Substitutions in a minibinder against a bacterial Stage 0 sporulation protein A homolog

Target, Stage 0 sporulation protein A homolog (possibly one domain): MYRIVVCDDNDIQAKKLCEDIRKSLEEVTNQVEIFKFNSGEDLLEAELMDIDIFFLDIQMDKITGMDVAKEIRKDNDKSEIIFVTALTEYVREGYKVRAYRYLLKPIKFEELKENILSCIEDIIKRHKNFMIIENKEKTYKIIIGSIKYIEVRKKELTLHTTEDSYKTKNSLENIELELKKYNFFRCHKGYLINMEHIDCISKKFVTIDGEEIPVSRHRMATLKKN

Starting design, a 92-residue minibinder: GLPEKVLEYMDKIIKYIRDNNLFSSRMRSIKRRIARFREKVAEHMKNKPSKAERIRLYKRVAKLLKNVLRMVRDRKLRKLIIKLLKLVKALI

The predicted pose of the binder on its target:
Amino acid sequence: MYRIVVCDDNDIQAKKLCEDIRKSLEEVTNQVEIFKFNSGEDLLEAELMDIDIFFLDIQMDKITGMDVAKEIRKDNDKSEIIFVTALTEYVREGYKVRAYRYLLKPIKFEELKENILSCIEDIIKRHKNFMIIENKEKTYKIIIGSIKYIEVRKKELTLHTTEDSYKTKNSLENIELELKKYNFFRCHKGYLINMEHIDCISKKFVTIDGEEIPVSRHRMATLKKN
Amino acid sequence: GLPEKVLEYMDKIIKYIRDNNLFSSRMRSIKRRIARFREKVAEHMKNKPSKAERIRLYKRVAKLLKNVLRMVRDRKLRKLIIKLLKLVKALI
């Protein structure tokens, strides 16, 4: 099921875009839910959850599509944002909110279809993504979802996965940045944990697959907020 | 009063998610959004906003809670959310 928002204060254009989205995706899935809004205020006040793609026009009264995108990004880094607009002067700001695409009206159906399908493909890849780990002898392809936790000892990282453990010389900081879009948390200066693999949280540690991983005092409060 | 009970149940929901190891991306998002509204409610209690501002805030909280109920299956968590929704509706 893909959940998609269209927000454009021109109702005719909003309806047309909804129709074109459904048509573009009919070969890929019949499980699409589209939410149409004619104002940024109505969209934000709906408090929607689990949206895959936002299609936003920028030219809207009171609250612009860019204002909407900024508000979305306050607590949502996951959803993709595609601007569909006649305006050219906001392209740089589109990068600041990490828009997937900035598409200029009028858009031909085939161009729209290409961009929607590309976006869906990237969403799918994100769920099946891997990372590359190198050491002196081998290069490994590691499925990110299989990583339980990562520890550093004597400047060497060990990635503990559901299948095996892999060692590499890298900084925990670099790996943390690479895994930024995934549900990982730096619970200790020496540990990066996959929160999807936590079995339980105790006063000073988390348990992952029978292993007790320390959580520093200052980071425990943050972990419980997340 | 009712606003204090709203904060209390928001805190109960956040604590329940944390204590019962509900750490999926979905549950993290729910927890974050409830926490953000918890801060807004606390601010409104200190600043004594207009009736219109108060109603607008609580209408948004109600919409969030309705959306969350469509996604949550945990029976105890659902009961907490339903109670919070009733309290919030009484403030609208």

The site centered on the target's acidic helix-and-loop stretch from L44 to D50 and the nearby helical residues E71 and D75. The starting binder faced these with its second and third helices, while its first helix, the following loop and the start of helix 2 reached target residues between N183 and N226. All structures and binding outcomes here were computed, not measured. Substitution positions always refer to the binder.

(1) R to N at position 28 and F to E at position 37 were computed to be strongly unfavorable. R28 had hydrogen-bonded to target N183, and F37 had rested against target E47. No reliable pose emerged, but a glutamate beside E47 would plausibly be repelled. The starting design was kept.

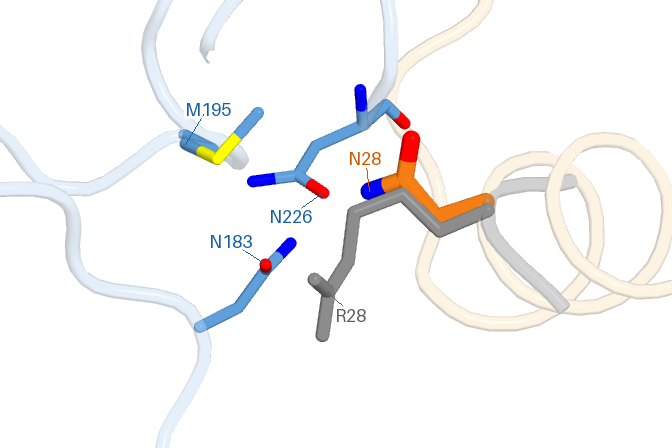
R to N at position 28, overlaid on the earlier pose near target N183, M195 and N226, with the old side chain gray, the new one orange and target residues blue. In every panel, a dashed line is a polar contact in that particular model; the discussion ignores those that don't recur across predictions.

(2) With S to Y at position 24, K to W at position 31 and R to L at position 60, the candidate was far less likely to bind, by the model. It could not be placed with confidence. Leucine could reproduce neither R60's salt bridge to target E47 nor its hydrogen bond to the target's L44 backbone, though the new aromatic residues may also have interfered.

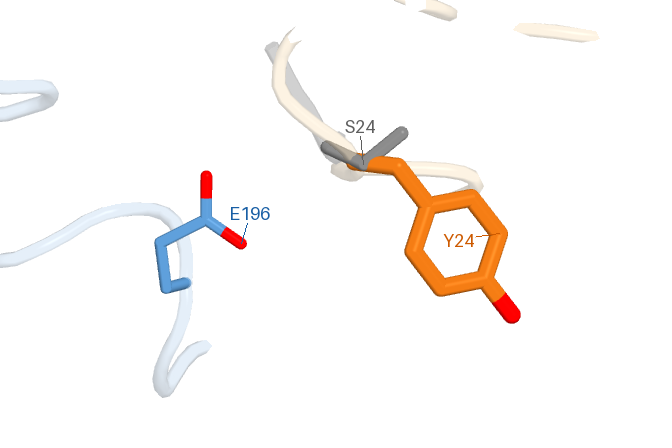
S to Y at position 24, overlaid on the earlier pose near target E196.

(3) R to M at position 32, R to L at position 36 and L to A at position 64 weakened the modelled interaction. R36's salt bridges to target E71 and D75 gave way to L36 and M32 lying against D75, and A64 no longer reached target M49. Binder K40 picked up E71, apparently without making up the loss.

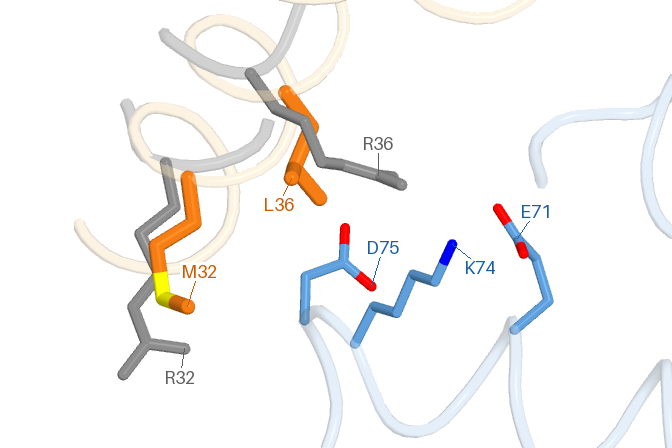
R to L at position 36 and R to M at position 32, with target E71, K74 and D75.

(4) I to V at position 30 and K to A at position 31 left the modelled interaction essentially unchanged. Either residue at position 30 only grazed target M49. Alanine gave up K31's hydrogen bonds to the backbone of target K225 and N226, suggesting that these mattered little. The starting design remained the best design so far.

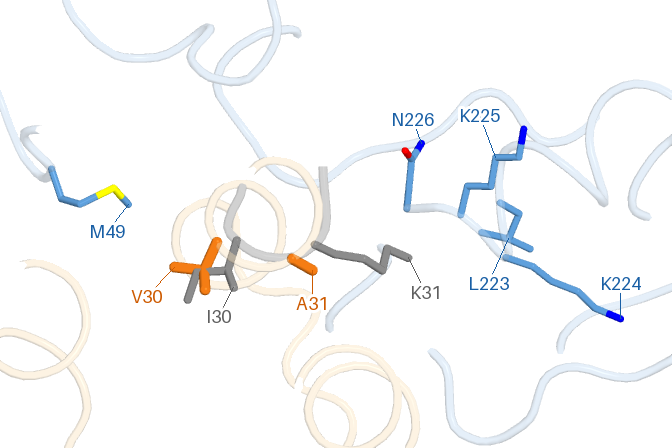
K to A at position 31 and I to V at position 30, with target M49, K225 and N226.

(5) The next candidate combined S to M at position 29, R to D at position 33, R to L at position 60 and L to H at position 64, and was computed to be highly unfavorable. Its placement was uncertain. R33 and R60 had each formed a salt bridge with target E47, so removing them and adding an acid probably spoiled the charge match.

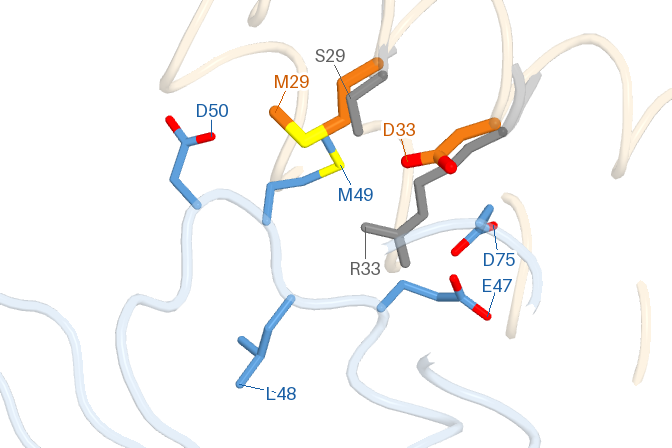
R to D at position 33 and S to M at position 29, overlaid on the earlier pose near target E47, M49 and D50.

(6) The modelled interaction became much weaker after R to K at position 28, R to V at position 33 and M to K at position 71. No dependable pose was found. Valine lacked R33's charge and its means of bonding to the target's L48 backbone, while lysine put a charge where M71 had covered target M49. Either could have contributed.

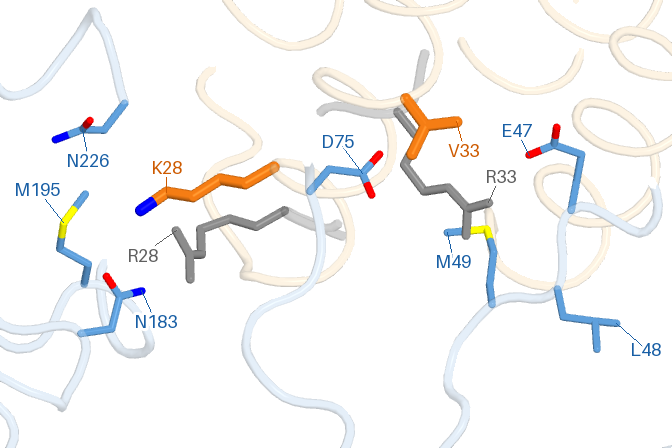
R to K at position 28 and R to V at position 33, with target E47, L48, M49 and N183.

(7) N to L at position 21, F to G at position 23 and R to P at position 70 were computed to be favorable. F23 had leaned on target M195 and I201, whereas G23 made backbone-to-backbone hydrogen bonds with M195 and E196, perhaps because glycine let the loop approach more closely. Binder L22 now lay against M195. L21 lost N21's bond to the target's D199 backbone, and position 70 made no lasting contact before or after. This became the best design so far.

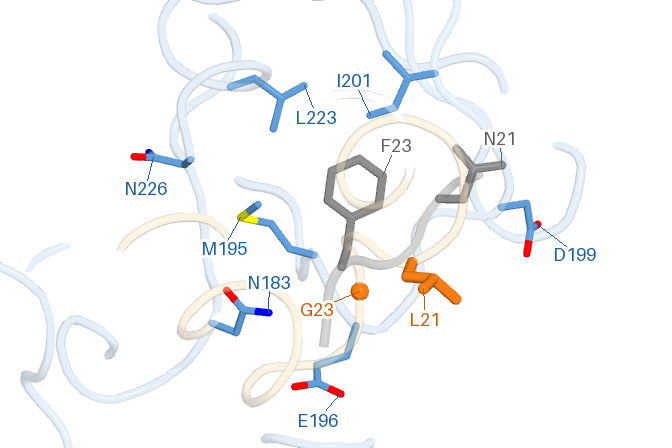
F to G at position 23 and N to L at position 21, with target M195, E196, D199 and I201.

(8) R to D at position 18, L to V at position 22, I to L at position 30 and N to R at position 67 made binding much less likely, by the model. V22 traded target M195, I201 and L223 for K224 and N226, and D18 scarcely reached K224. R67 kept the hydrogen bonds to the target's A46 and E47 backbone, but binder R60 stopped resting on E47. No single cause stood out, and candidate 7 was retained.

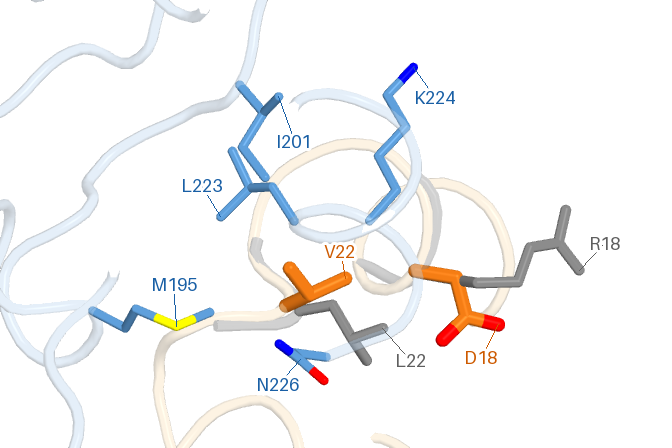
L to V at position 22 and R to D at position 18, with the old binder overlaid on the new pose near target M195, I201 and K224.

(9) S to E at position 29 and K to N at position 63 strengthened the modelled interaction. K63 had lain against target A46 and E47; N63 stayed on A46 and added a hydrogen bond to the E45 backbone, a role suited to a short amide. E29 settled against target M49, which serine had only brushed. Either may have supplied the gain, and both were carried forward in the best design so far.

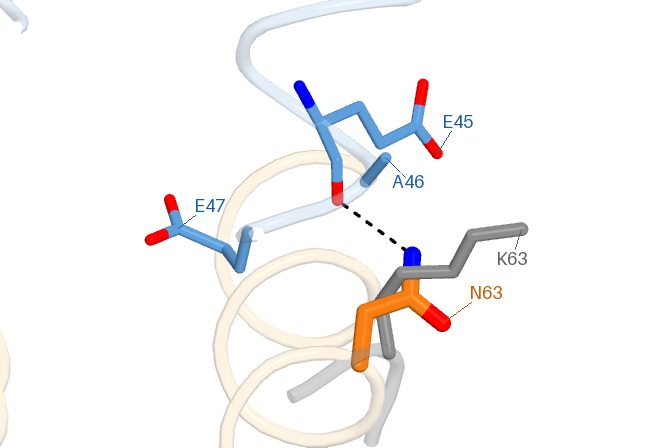
K to N at position 63, with target E45, A46 and E47.

(10) A candidate with L to M at position 22, K to R at position 31, F to L at position 37 and R to K at position 73 was more likely to bind, by the model. L37 rested on target E47 as phenylalanine had, M22 lost L22's contact with target N226, and positions 31 and 73 stayed clear of the target. The contacts did not explain the gain. This candidate became the best design so far.

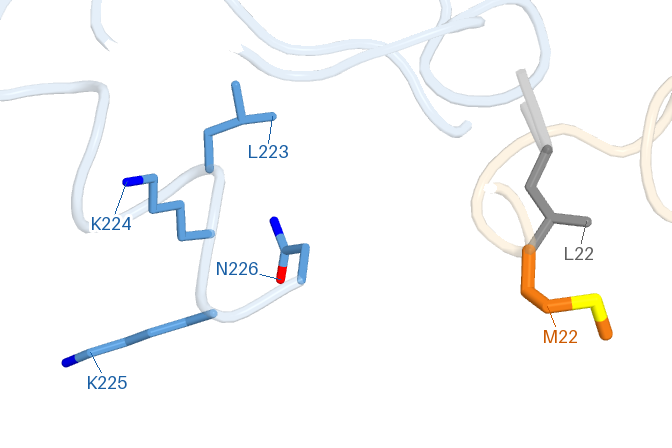
L to M at position 22, with target L223, K224, K225 and N226.

(11) R to M at position 33 and R to A at position 36 greatly weakened the modelled interaction. M33 retained target M49 but lost the salt bridge to E47 and the hydrogen bonds to the E47 and L48 backbone. A36 could not bridge to target E71 or D75. The binder shifted, consistent with these arginines anchoring helix 2.

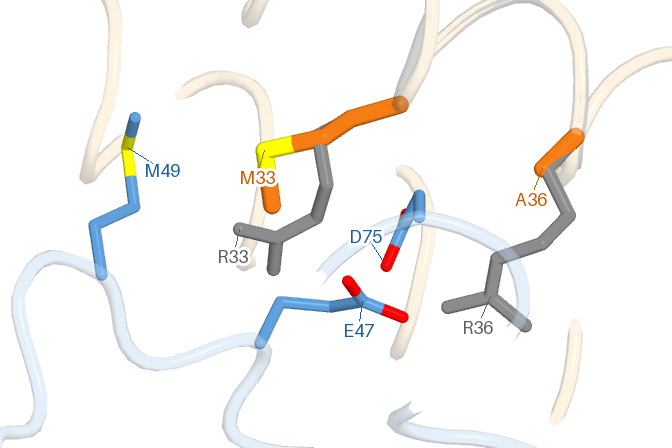
R to M at position 33 and R to A at position 36, with the old binder overlaid on the new pose near target E47, M49 and D75.

(12) I to R at position 30, R to N at position 56, N to T at position 67 and V to I at position 68 were computed to be very unfavorable. T67 bonded to the target's E47 backbone but no longer to A46. R30, T67 and I68 all met target M49 while binder M71 lost it, possibly through crowding. Binder R28 also lost the salt bridge it had acquired with target E196.

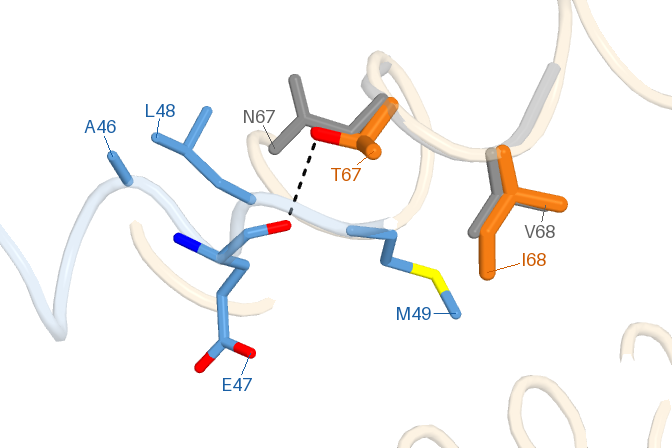
N to T at position 67 and V to I at position 68, with the old binder overlaid on the new pose near target A46, E47 and M49.

(13) By the model, binding was far less likely with L to I at position 21, N to F at position 67 and K to M at position 73. Positions 21 and 73 had no lasting target contact, which pointed toward position 67. Phenylalanine could not make N67's hydrogen bonds to the target backbone and instead lay on target M49, which binder M71 no longer contacted.

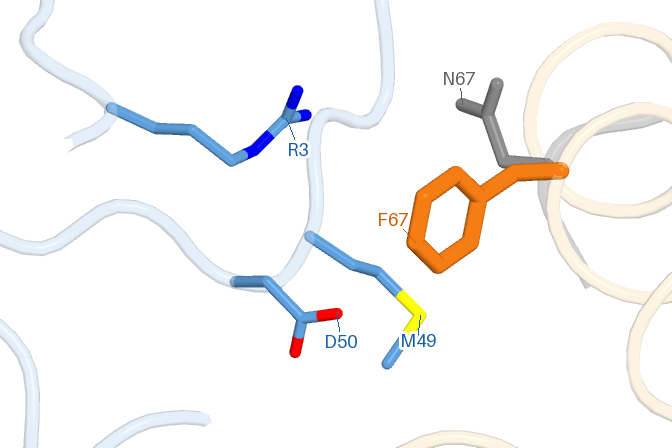
N to F at position 67, with the old binder overlaid on the new pose near target M49 and D50.

(14) E to Q at position 29, L to S at position 37 and L to D at position 64 made the modelled interaction far weaker. No trustworthy pose resulted. Glutamine removed a like charge near target D50, but both leucines had rested against target E47, and an aspartate there was probably repelled.

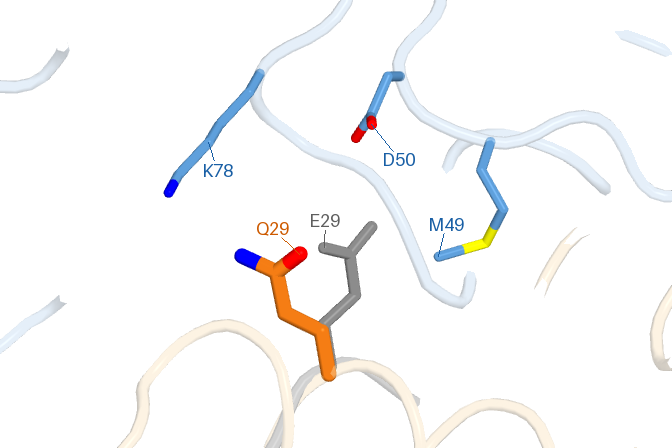
E to Q at position 29, overlaid on the earlier pose near target M49, D50 and K78.

(15) Together, L to F at position 21, R to M at position 36, L to F at position 64 and K to D at position 73 were computed to be unfavorable. M36 touched target D75 but lacked arginine's salt bridges to E71 and D75. F64 added contact with target M49 and binder R33 paired with D75, yet these apparently did not compensate.

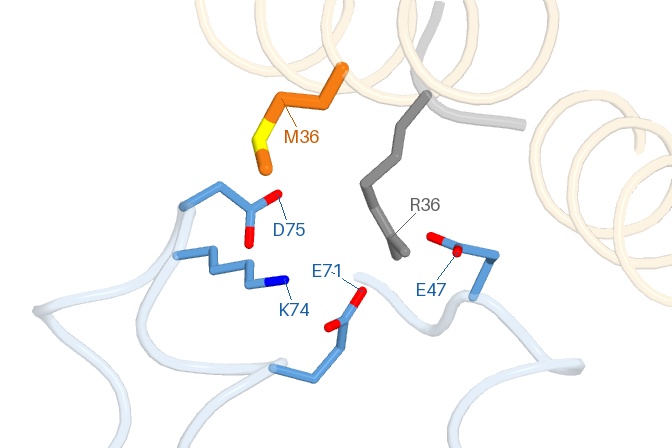
R to M at position 36, with target E71, K74 and D75.

(16) Substituting S to G at position 24, R to K at position 26, R to H at position 60 and N to L at position 63 left the candidate much less likely to bind, by the model. K26 preserved the salt bridge to target D50. However, H60 bonded to target D42 in place of R60's bridges to E47 and E71, and L63 exchanged the hydrogen bond to the target's E45 backbone for contact with the target's F37. The binder moved, plausibly because helix 3 had lost these anchors.

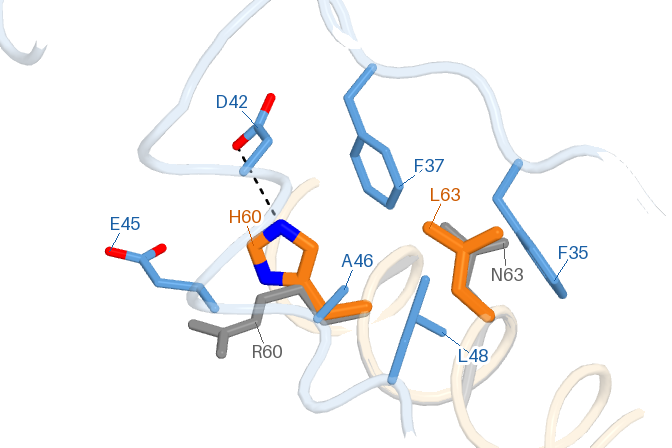
R to H at position 60 and N to L at position 63, with the old binder overlaid on the new pose near target F37, D42, E45 and A46.

(17) R to M at position 36, K to M at position 59 and R to K at position 60 were computed to be strongly unfavorable. M59 lay on target E45 as lysine had, while M36 hardly reached target D75. K60 kept the salt bridge to target E47 but lost E71 and the L44 backbone, and the binder shifted. Arginine's broad guanidinium group may therefore have mattered beyond its charge, although position 60 was never changed alone.

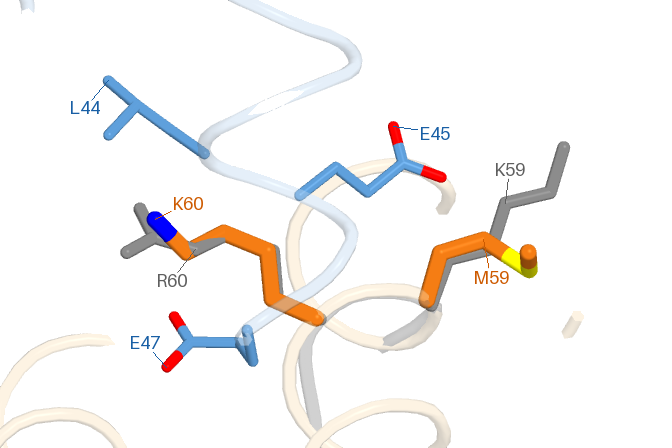
R to K at position 60 and K to M at position 59, with the old binder overlaid on the new pose near target L44, E45 and E47.

The best design overall was candidate 10, which also carried the substitutions of candidates 7 and 9. It had a confidently predicted interface and was far more likely to bind than the starting design, by the model.

Final sequence: GLPEKVLEYMDKIIKYIRDNLMGSSRMREIRRRIARLREKVAEHMKNKPSKAERIRLYKRVANLLKNVLPMVKDRKLRKLIIKLLKLVKALI

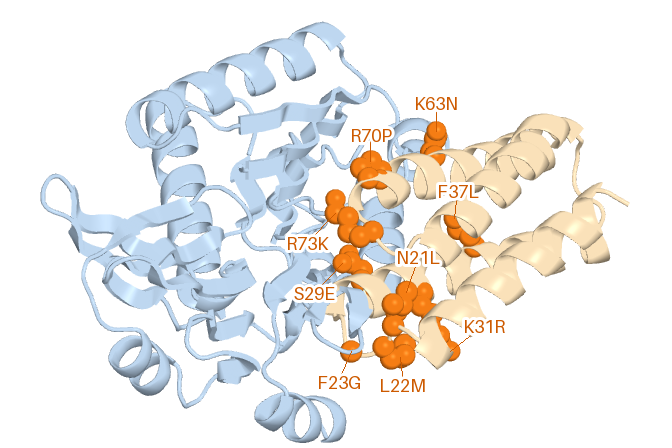
The final complex, with the target pale blue, the binder pale orange and side chains differing from the start as orange spheres.

Substitutions were always made in groups, so individual preferences remained inferences. The predictions favored arginines facing the target's acids: binder R33 at E47, R36 at E71 and D75, and R60 at E47 and E71. Binder R26, R28 and K40 added salt bridges to target D50, E196 and E71, respectively. Asparagines at positions 63 and 67 suited the target backbone from E45 to E47. Leucines at positions 37 and 64 lay against target E47, while binder V68, M71 and E29 covered target M49. Glycine at position 23 accompanied a predicted gain, and position 31 appeared to need no target contact.

The predictions disfavored every candidate that replaced R28, R33, R36, R60, L64 or N67, including those with lysine at position 28 or 60. They argued against placing acids near target E47, crowding target M49, or trading the salt bridges and hydrogen bonds around target L44 to L48 for purely nonpolar contact.